Interviewer: What is the target?

Designer: An XkdX family protein from Bacillota, possibly just one domain of it.

Interviewer: And the site?

Designer: A mostly helical surface, where phenylalanines and a cysteine lie among charged and polar side chains. All structures and binding effects here are computational predictions, not measurements.

Interviewer: The target sequence is: MTFKQAFFKIYDRKINAGEITFSQTGIKKDDFTRLCTEEGFVFDEETLEKISVTMKLTEAEKTMLSDTLEKDIVSK

The starting binder, a nanobody, is: QVQLQESGGGLVQAGGSLRLSCAASGSNIYFFINGWYRQAPGKQRELLASISSNGSTKYADSVKDRFTISRDNAKNTVYLQINSLKPEDTAVYYCNSAIIFSEDDKLAYWGQGTQVTVSS

Computed backbone of the complex, before any changes:
Amino acid sequence: MTFKQAFFKIYDRKINAGEITFSQTGIKKDDFTRLCTEEGFVFDEETLEKISVTMKLTEAEKTMLSDTLEKDIVSK
Amino acid sequence: QVQLQESGGGLVQAGGSLRLSCAASGSNIYFFINGWYRQAPGKQRELLASISSNGSTKYADSVKDRFTISRDNAKNTVYLQINSLKPEDTAVYYCNSAIIFSEDDKLAYWGQGTQVTVSS
């Protein structure tokens, strides 16, 4: 599972459940667009730390994302 | 750059069926919300169906029993099965791939459309 796949699994669930909105995440629109359109793009650490709070990530969700970051870096 | 190409339209008698295809290139459609719309002459473009990254689907009430959206990630293609067609379904059908920031703030990539004409 890539970082994008893990992120969108969490994001779509929380959006659809009404738990968050895009604006509440604090993600820059350009960065979100790059995540969707650029192969290999991942958020920087500042953004990752921010969304752990703003998206109300559980420890399991944080682990899922961090595990993919190692795999994405290695595969690149 | 995301590029979308619709196909599968045409002329069909009332009661018939068509399968519309939306082939994507330049990006993986999995990471977008993918949708099918239609626009009849003199009317606004209307959303018919959408499918999110996790496979959740939504349908307009007017078509929910007759239309089915699906996605094949291996082929990077979105489909719309349109059954029990009526003359009022005559329109240009468009697919899109969208990034939604809010109800009023979206970035969408559109195909050129495929004509569906339903005769009585």
């Amino acid at each position: 599972m890539t970082f994008k796949q893990a992120f969108f699994k969490i994001y779509d669930r929380k959006i659809n459940a009404g738990e968050i909105t895009f604006s509440q995440t604090g993600i820059k629109k350009d960065d979100f667009t790059r995540l969707c359109t650029e192969e290999g793009f991942v958020f920087d650490e500042e953004t990752l730390e921010k969304i752990s709070v703003t998206m109300k990530l559980t420890e399991a969700e944080k682990t899922m994302l961090s595990d993919t970051l190692e795999k994405d870096i290695v595969s690149k | 750059q995301v590029q979308l190409q619709e196909s599968g339209g045409g002329l069909v008698q009332a009661g018939g069926s068509l399968r519309l295809s939306c082939a994507a290139s330049g990006s993986n459609i999995y990471f977008f919300i993918n949708g099918w719309y239609r626009q009849a002459p003199g009317k606004q473009r209307e959303l018919l169906a959408s499918i999110s990254s996790n496979g959740s689907t939504k349908y307009a009430d007017s078509v929910k029993d007759r239309f089915t959206i699906s996605r094949d990630n291996a082929k990077n293609t979105v489909y719309l099965q349109i059954n029990s067609l009526k003359p009022e379904d005559t329109a240009v059908y468009y697919c899109n791939s969208a990034i939604i920031f809010s109800e009023d703030d979206k970035l969408a990539y559109w195909g050129q459309g495929t004509q569906v004409t339903v005769s009585s």

Numbering runs sequentially along each chain. How do they meet?

Designer: The binder's CDR1 loop lies against target Lys4, Gln5, Phe8, Cys36 and Thr37. CDR2 hydrogen-bonds to target Asp12, and CDR3 covers target Phe22, Lys29, Phe32, Thr33 and Cys36. Each candidate mutates the binder and is compared with the parent sequence, the best so far.

Interviewer: Take p.Phe31Tyr/p.Ile100Val. In CDR1, Phe31 rests against target Lys4, Gln5 and Phe8; in CDR3, Ile100 grazes target Tyr11. How is the predicted favourability of binding affected?

Designer: It goes up, and this becomes the parent sequence. Tyr31 keeps Lys4 and Phe8 and reaches Cys36, although both it and binder Tyr30 lose Gln5. Val100 still only grazes Tyr11. The tyrosine may help by spanning more of the site, but neither mutation is tested alone.

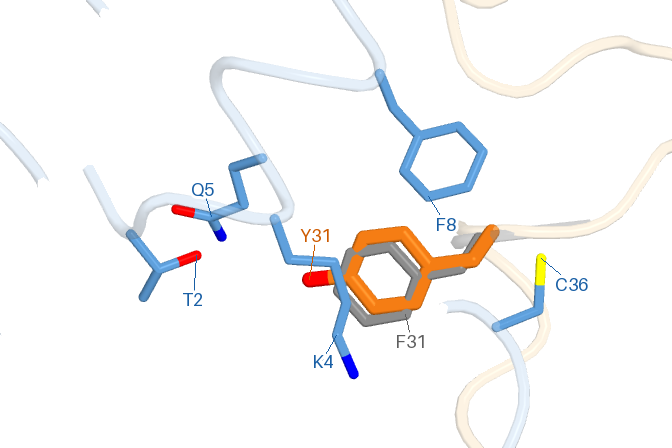
The p.Phe31Tyr site, with the old side chain gray, the new one orange, and target residues including Lys4, Phe8 and Cys36 blue. The close-ups each come from a single predicted structure, whose polar contacts are dashed; the description keeps to bonds found in a majority of the models.

Interviewer: Binder Tyr31 now contacts target Lys4, Phe8 and Cys36, and CDR3's Asp105 forms a salt bridge with target Lys29. Does p.Tyr31His/p.Asp105Ala render the binder less effective in the prediction?

Designer: Yes, far less, so the parent sequence stays. No reliable binding pose emerges. Histidine offers less hydrophobic surface and alanine cannot pair with lysine, so either could contribute.

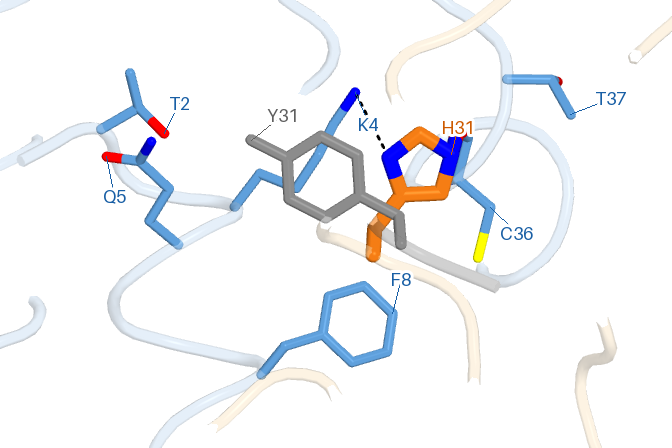
The p.Tyr31His site beside target Lys4, Phe8 and Cys36.

Interviewer: CDR2's Ser53 hydrogen-bonds to target Asp12, while CDR3's Leu107 brushes target Thr33. True or false: p.Ser53Val/p.Leu107Phe makes a weaker predicted binder.

Designer: True, much weaker, with no dependable pose. Valine would put a branched, nonpolar group beside a carboxylate, and phenylalanine may crowd the edge of the interface.

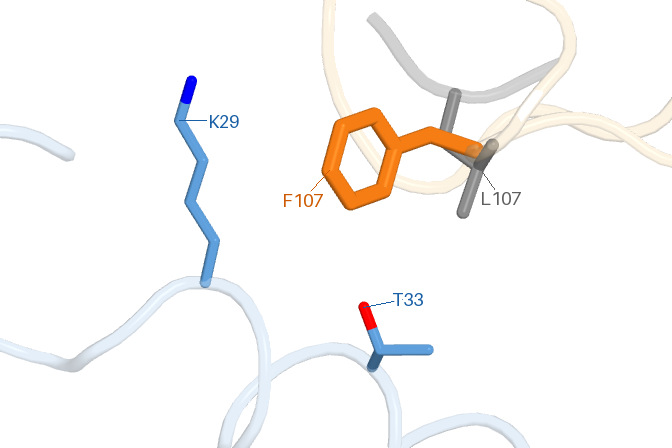
The p.Leu107Phe site with target Lys29 and Thr33.

Interviewer: Is the interaction likely to be reinforced by p.Tyr31Asp/p.Ser53Tyr, replacing the ring against target Phe8 and the serine bonded to target Asp12?

Designer: No, it is predicted to be badly undermined, and the placement is uncertain. Aspartate would be costly to bury against Phe8, and tyrosine may not fit where serine sat.

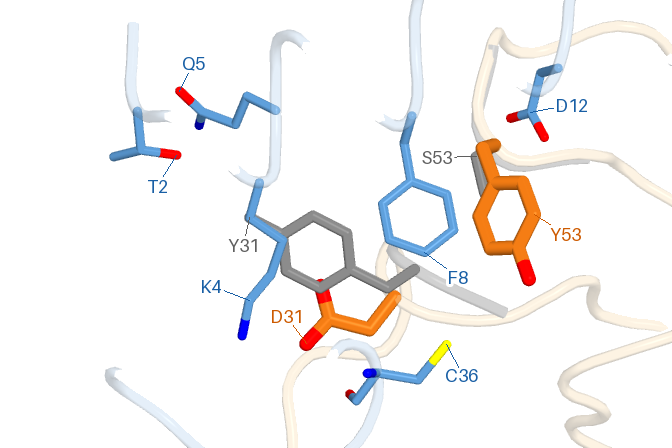
The p.Tyr31Asp/p.Ser53Tyr variant overlaid on the parent pose, near target Phe8, Asp12 and Cys36.

Interviewer: In CDR3, Ile99 contacts target Phe32, Thr33 and Cys36, and Phe101 contacts target Phe22, Lys29 and Phe32. Should p.Ile99Pro/p.Phe101Asp be considered a predicted gain-of-binding variant?

Designer: No, it loses heavily and has no credible pose. Proline could distort the loop, while aspartate brings charge to a largely hydrophobic patch.

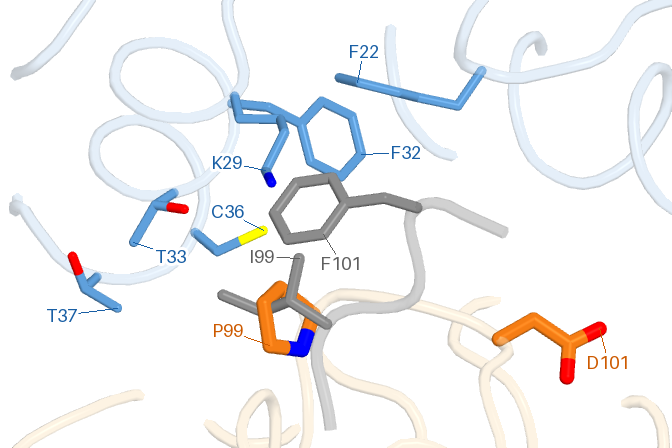
The p.Ile99Pro/p.Phe101Asp variant overlaid on the parent pose, near target Phe22, Phe32 and Cys36.

Interviewer: Besides Tyr31 against target Phe8, the binder has CDR2's Asn54 skimming target Asp12 and Asn16, and Val100 skimming target Tyr11. What does p.Tyr31Phe/p.Asn54Gln/p.Val100Pro do to computed binding?

Designer: It drops sharply, and the pose is unresolved. Phe31 is accommodated in the starting design, so I suspect the longer glutamine or the proline's backbone constraint. The light original contacts explain little.

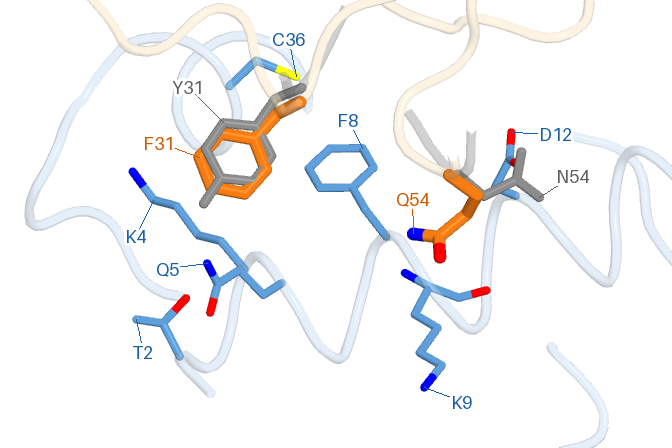
The p.Tyr31Phe and p.Asn54Gln sites with target Phe8, Asp12 and Cys36.

Interviewer: Binder Phe32, in CDR1, leans on target Cys36; Ser52, in CDR2, has no consistent partner. Is p.Phe32Tyr/p.Ser52Gly expected to make the binder less effective?

Designer: Yes, far less, with no trustworthy pose. The added hydroxyl might be buried without a partner, or glycine might loosen CDR2. The contacts don't settle it.

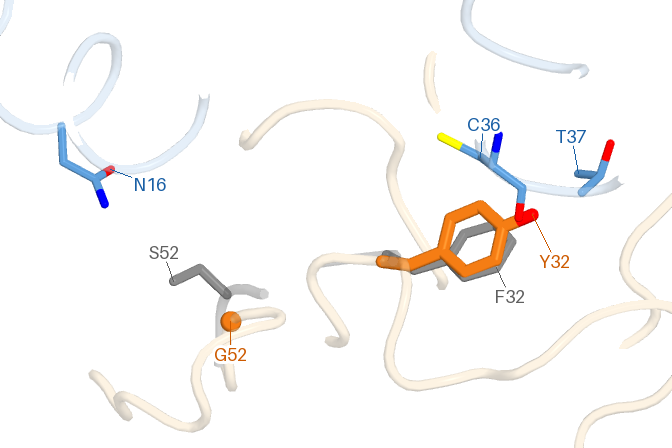
The p.Phe32Tyr/p.Ser52Gly sites with target Asn16, Cys36 and Thr37.

Interviewer: Consider p.Tyr31Ser/p.Ser52Thr/p.Asp105Trp, changing the ring against target Phe8, that unpartnered serine and the salt bridge to target Lys29. True or false: predicted binding weakens.

Designer: True, greatly, and no convincing complex forms. Serine probably leaves Phe8 poorly covered, and tryptophan puts bulk where a charge pair was. The threonine's part is unclear.

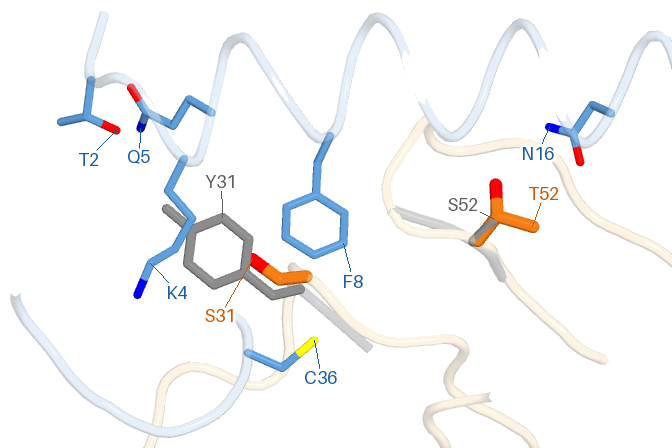
The p.Tyr31Ser and p.Ser52Thr sites overlaid on the parent pose, near target Phe8, Asn16 and Cys36.

Interviewer: Binder Asp105 pairs with target Lys29, and CDR3's Tyr109 just reaches target Thr37. Is p.Asp105Ser/p.Tyr109Glu likely to reinforce the interaction?

Designer: No, the prediction has it severely undermined, without a settled pose. Serine may be too short to reach Lys29, and losing the tyrosine could unsettle the base of CDR3.

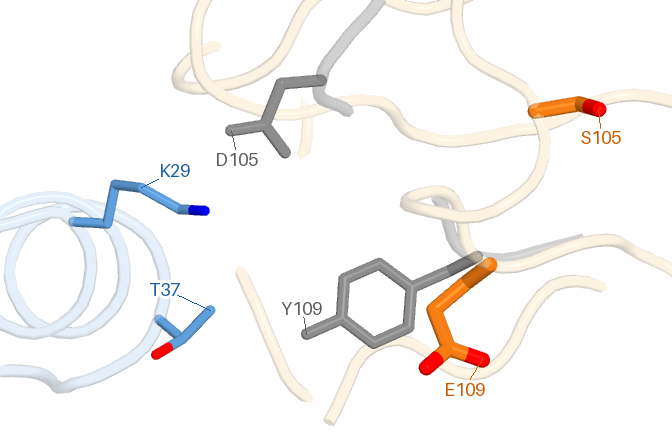
The p.Asp105Ser/p.Tyr109Glu variant overlaid on the parent pose, near target Lys29 and Thr37.

Interviewer: Binder Tyr31 adjoins target Lys4 and Phe8, and Asp105 faces target Lys29. Is p.Tyr31Arg/p.Asp105His a gain-of-binding variant in the model?

Designer: No, predicted binding falls steeply and the pose is unreliable. Arginine may be repelled by Lys4, and histidine may be a poor partner for Lys29.

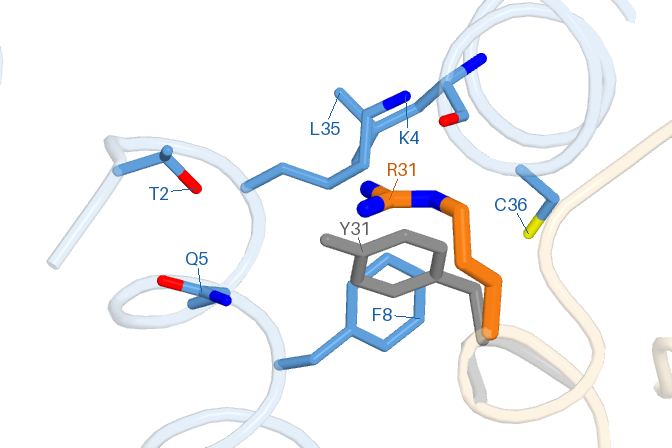
The p.Tyr31Arg site overlaid on the parent pose, near target Lys4, Phe8 and Cys36.

Interviewer: Now p.Tyr31Trp/p.Asn54Gln/p.Phe101Asn. The old residues meet target Phe8, the edge of Asp12, and the Phe22 and Phe32 patch, respectively. How does predicted binding respond?

Designer: It goes far down, with no clear pose. Asparagine probably covers the aromatic patch poorly, though an oversized tryptophan or the glutamine could also matter.

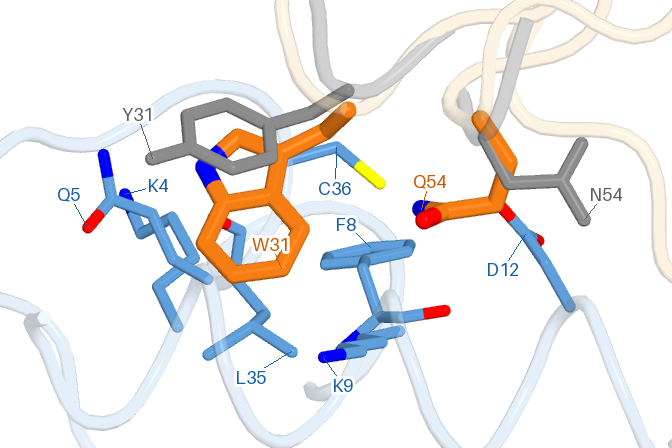
The p.Tyr31Trp and p.Asn54Gln sites with target Phe8, Asp12 and Cys36.

Interviewer: Binder Phe101 sits against target Phe22, Lys29 and Phe32, with Tyr109 glancing off target Thr37. Does p.Phe101Leu/p.Tyr109Gly make the modelled binder less effective?

Designer: Yes, much less, and its position is uncertain. Leucine is hydrophobic but lacks a flat ring, which may matter here. Glycine could equally be destabilising the loop.

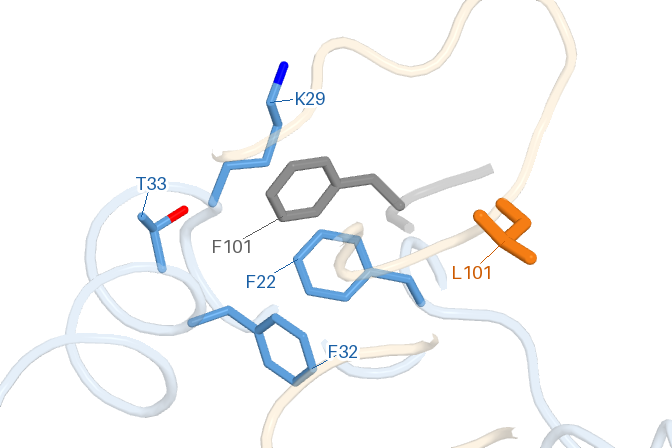
The p.Phe101Leu site overlaid on the parent pose, near target Phe22, Lys29 and Phe32.

Interviewer: Binder Asn54 skims target Asp12 and Asn16, and Ile99 contacts target Phe32, Thr33 and Cys36. True or false: p.Asn54Gly/p.Ile99Val makes a weaker predicted binder.

Designer: False, it is predicted to be far stronger and becomes the parent sequence. The Gly54 backbone hydrogen-bonds to Asp12, as does binder Ser52, while Ser53 gives up its bond. Val99 keeps Phe32 and Cys36 but releases Thr33, and binder Tyr30 regains target Gln5. Glycine may let CDR2 settle around the carboxylate, though valine could share the credit.

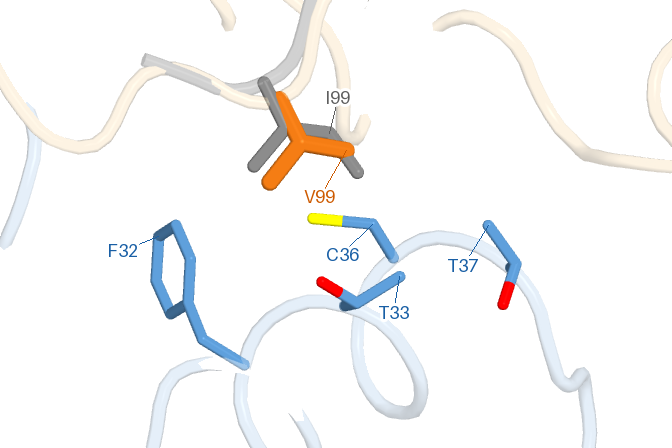
The p.Ile99Val site with target Phe32, Thr33 and Cys36.

Interviewer: Binder Ser52 now bonds to target Asp12, Phe101 covers target Phe22, Lys29 and Phe32, and Asp105 pairs with Lys29. Is p.Ser52Arg/p.Phe101Tyr/p.Asp105Gln likely to reinforce the interaction?

Designer: Yes, it is predicted to, and this becomes the parent sequence. Arg52 forms a salt bridge with Asp12 and lies against target Asn16. Tyr101 keeps the ring's contacts and hydrogen-bonds to target Thr33, while Gln105 only brushes Lys29. Elsewhere, binder Tyr30 gains target Phe8, and Ser27 loses a hydrogen bond to target Thr37's backbone.

The new polar contacts plausibly outweigh the losses. The Lys29 salt bridge seems dispensable here, so its loss may not explain the earlier outcomes at position 105.

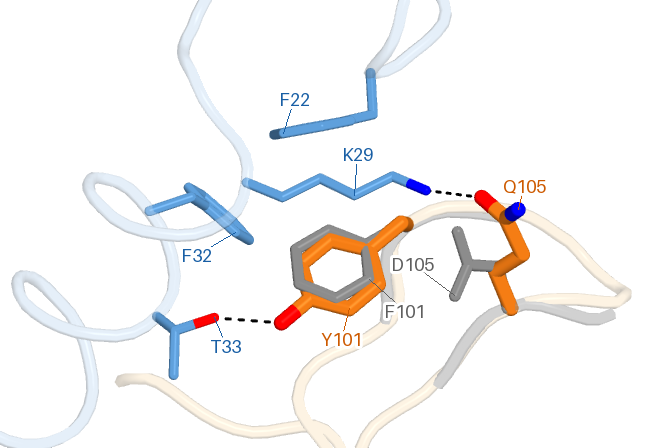
The p.Phe101Tyr and p.Asp105Gln sites with target Phe22, Lys29, Phe32 and Thr33.

Interviewer: Binder Tyr30 contacts target Gln5 and Phe8, Ser53 rests on target Asp12, and Tyr101 spans the aromatic patch and target Thr33. Is p.Tyr30Gln/p.Ser53Lys/p.Tyr101Arg a predicted gain-of-binding variant?

Designer: No, it is a large loss, with no credible pose. It removes aromatic packing from both ends of the site, and Arg101 may repel target Lys29. Lysine might also be too large for position 53.

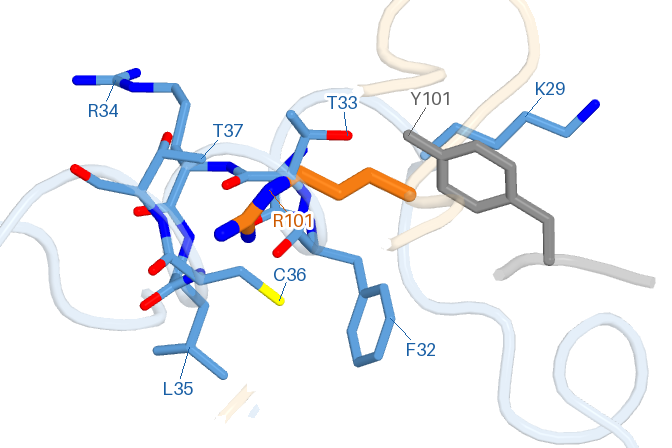
The p.Tyr101Arg site overlaid on the parent pose, near target Lys29, Phe32 and Thr33.

Interviewer: With Tyr30 against target Gln5 and Phe8, and Gln105 just touching target Lys29, how does p.Tyr30His/p.Gln105Gly affect computed binding?

Designer: It goes down a long way, leaving no dependable pose. Histidine may cover Phe8 less well, and glycine may make CDR3 too flexible.

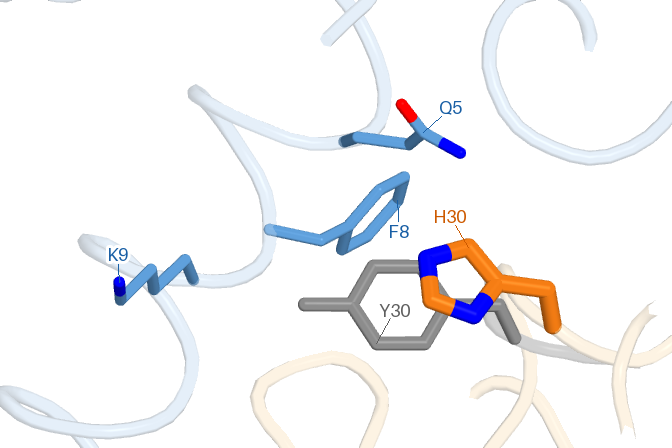
The p.Tyr30His site with target Gln5, Phe8 and Lys9.

Interviewer: Binder Arg52 pairs with target Asp12 and contacts Asn16, while Ser53 rests against Asp12. Does p.Arg52Lys/p.Ser53Asn render the binder less effective in the prediction?

Designer: Yes, far less, and the pose is unresolved. Lysine keeps the charge but lacks arginine's flat, multiply hydrogen-bonding tip. Alternatively, asparagine may crowd position 53, where every larger residue tried accompanies a loss.

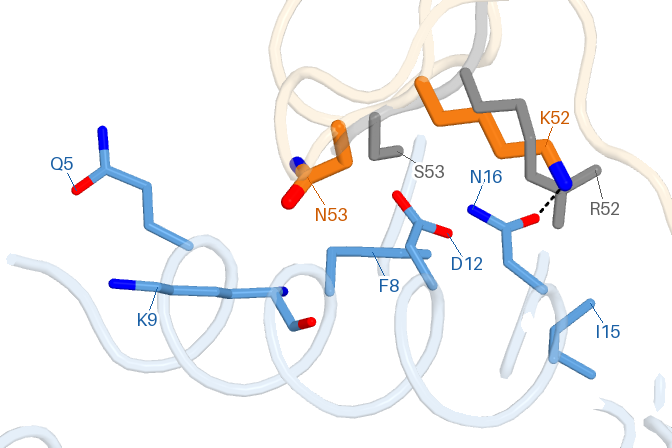
The p.Arg52Lys/p.Ser53Asn sites with target Asp12, Ile15 and Asn16.

Interviewer: Which design is best overall?

Designer: The one carrying p.Phe31Tyr/p.Ser52Arg/p.Asn54Gly/p.Ile99Val/p.Ile100Val/p.Phe101Tyr/p.Asp105Gln. It is predicted to bind far better than the start, with a confidently modelled interface.

Its sequence is: QVQLQESGGGLVQAGGSLRLSCAASGSNIYYFINGWYRQAPGKQRELLASIRSGGSTKYADSVKDRFTISRDNAKNTVYLQINSLKPEDTAVYYCNSAVVYSEDQKLAYWGQGTQVTVSS

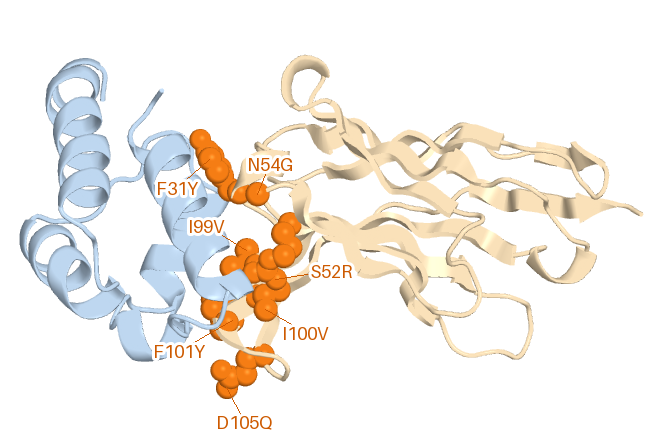
The whole final complex, with the target pale blue, the binder pale orange, and side chains that differ from the start as orange spheres.

Interviewer: What does this target want from a binder?

Designer: The predictions favour aromatic cover for its hydrophobic surface: binder Tyr30 and Tyr31 against target Phe8, binder Phe32 against target Cys36 and Thr37, and Tyr101 against target Phe22 and Phe32, its hydroxyl reaching Thr33. A compact valine at 99 suits target Phe32 and Cys36, and Tyr109 adds packing against Thr37.

Around target Asp12 and Asn16, they favour arginine at 52, a small serine at 53, glycine's backbone at 54, and Ser56 hydrogen-bonding to Asn16. Position 105 need not be acidic.

They disfavour small or charged replacements for the aromatic rings, bulk at 53, and proline or glycine at the CDR3 positions tried. Every candidate combines mutations, so these preferences remain inferences.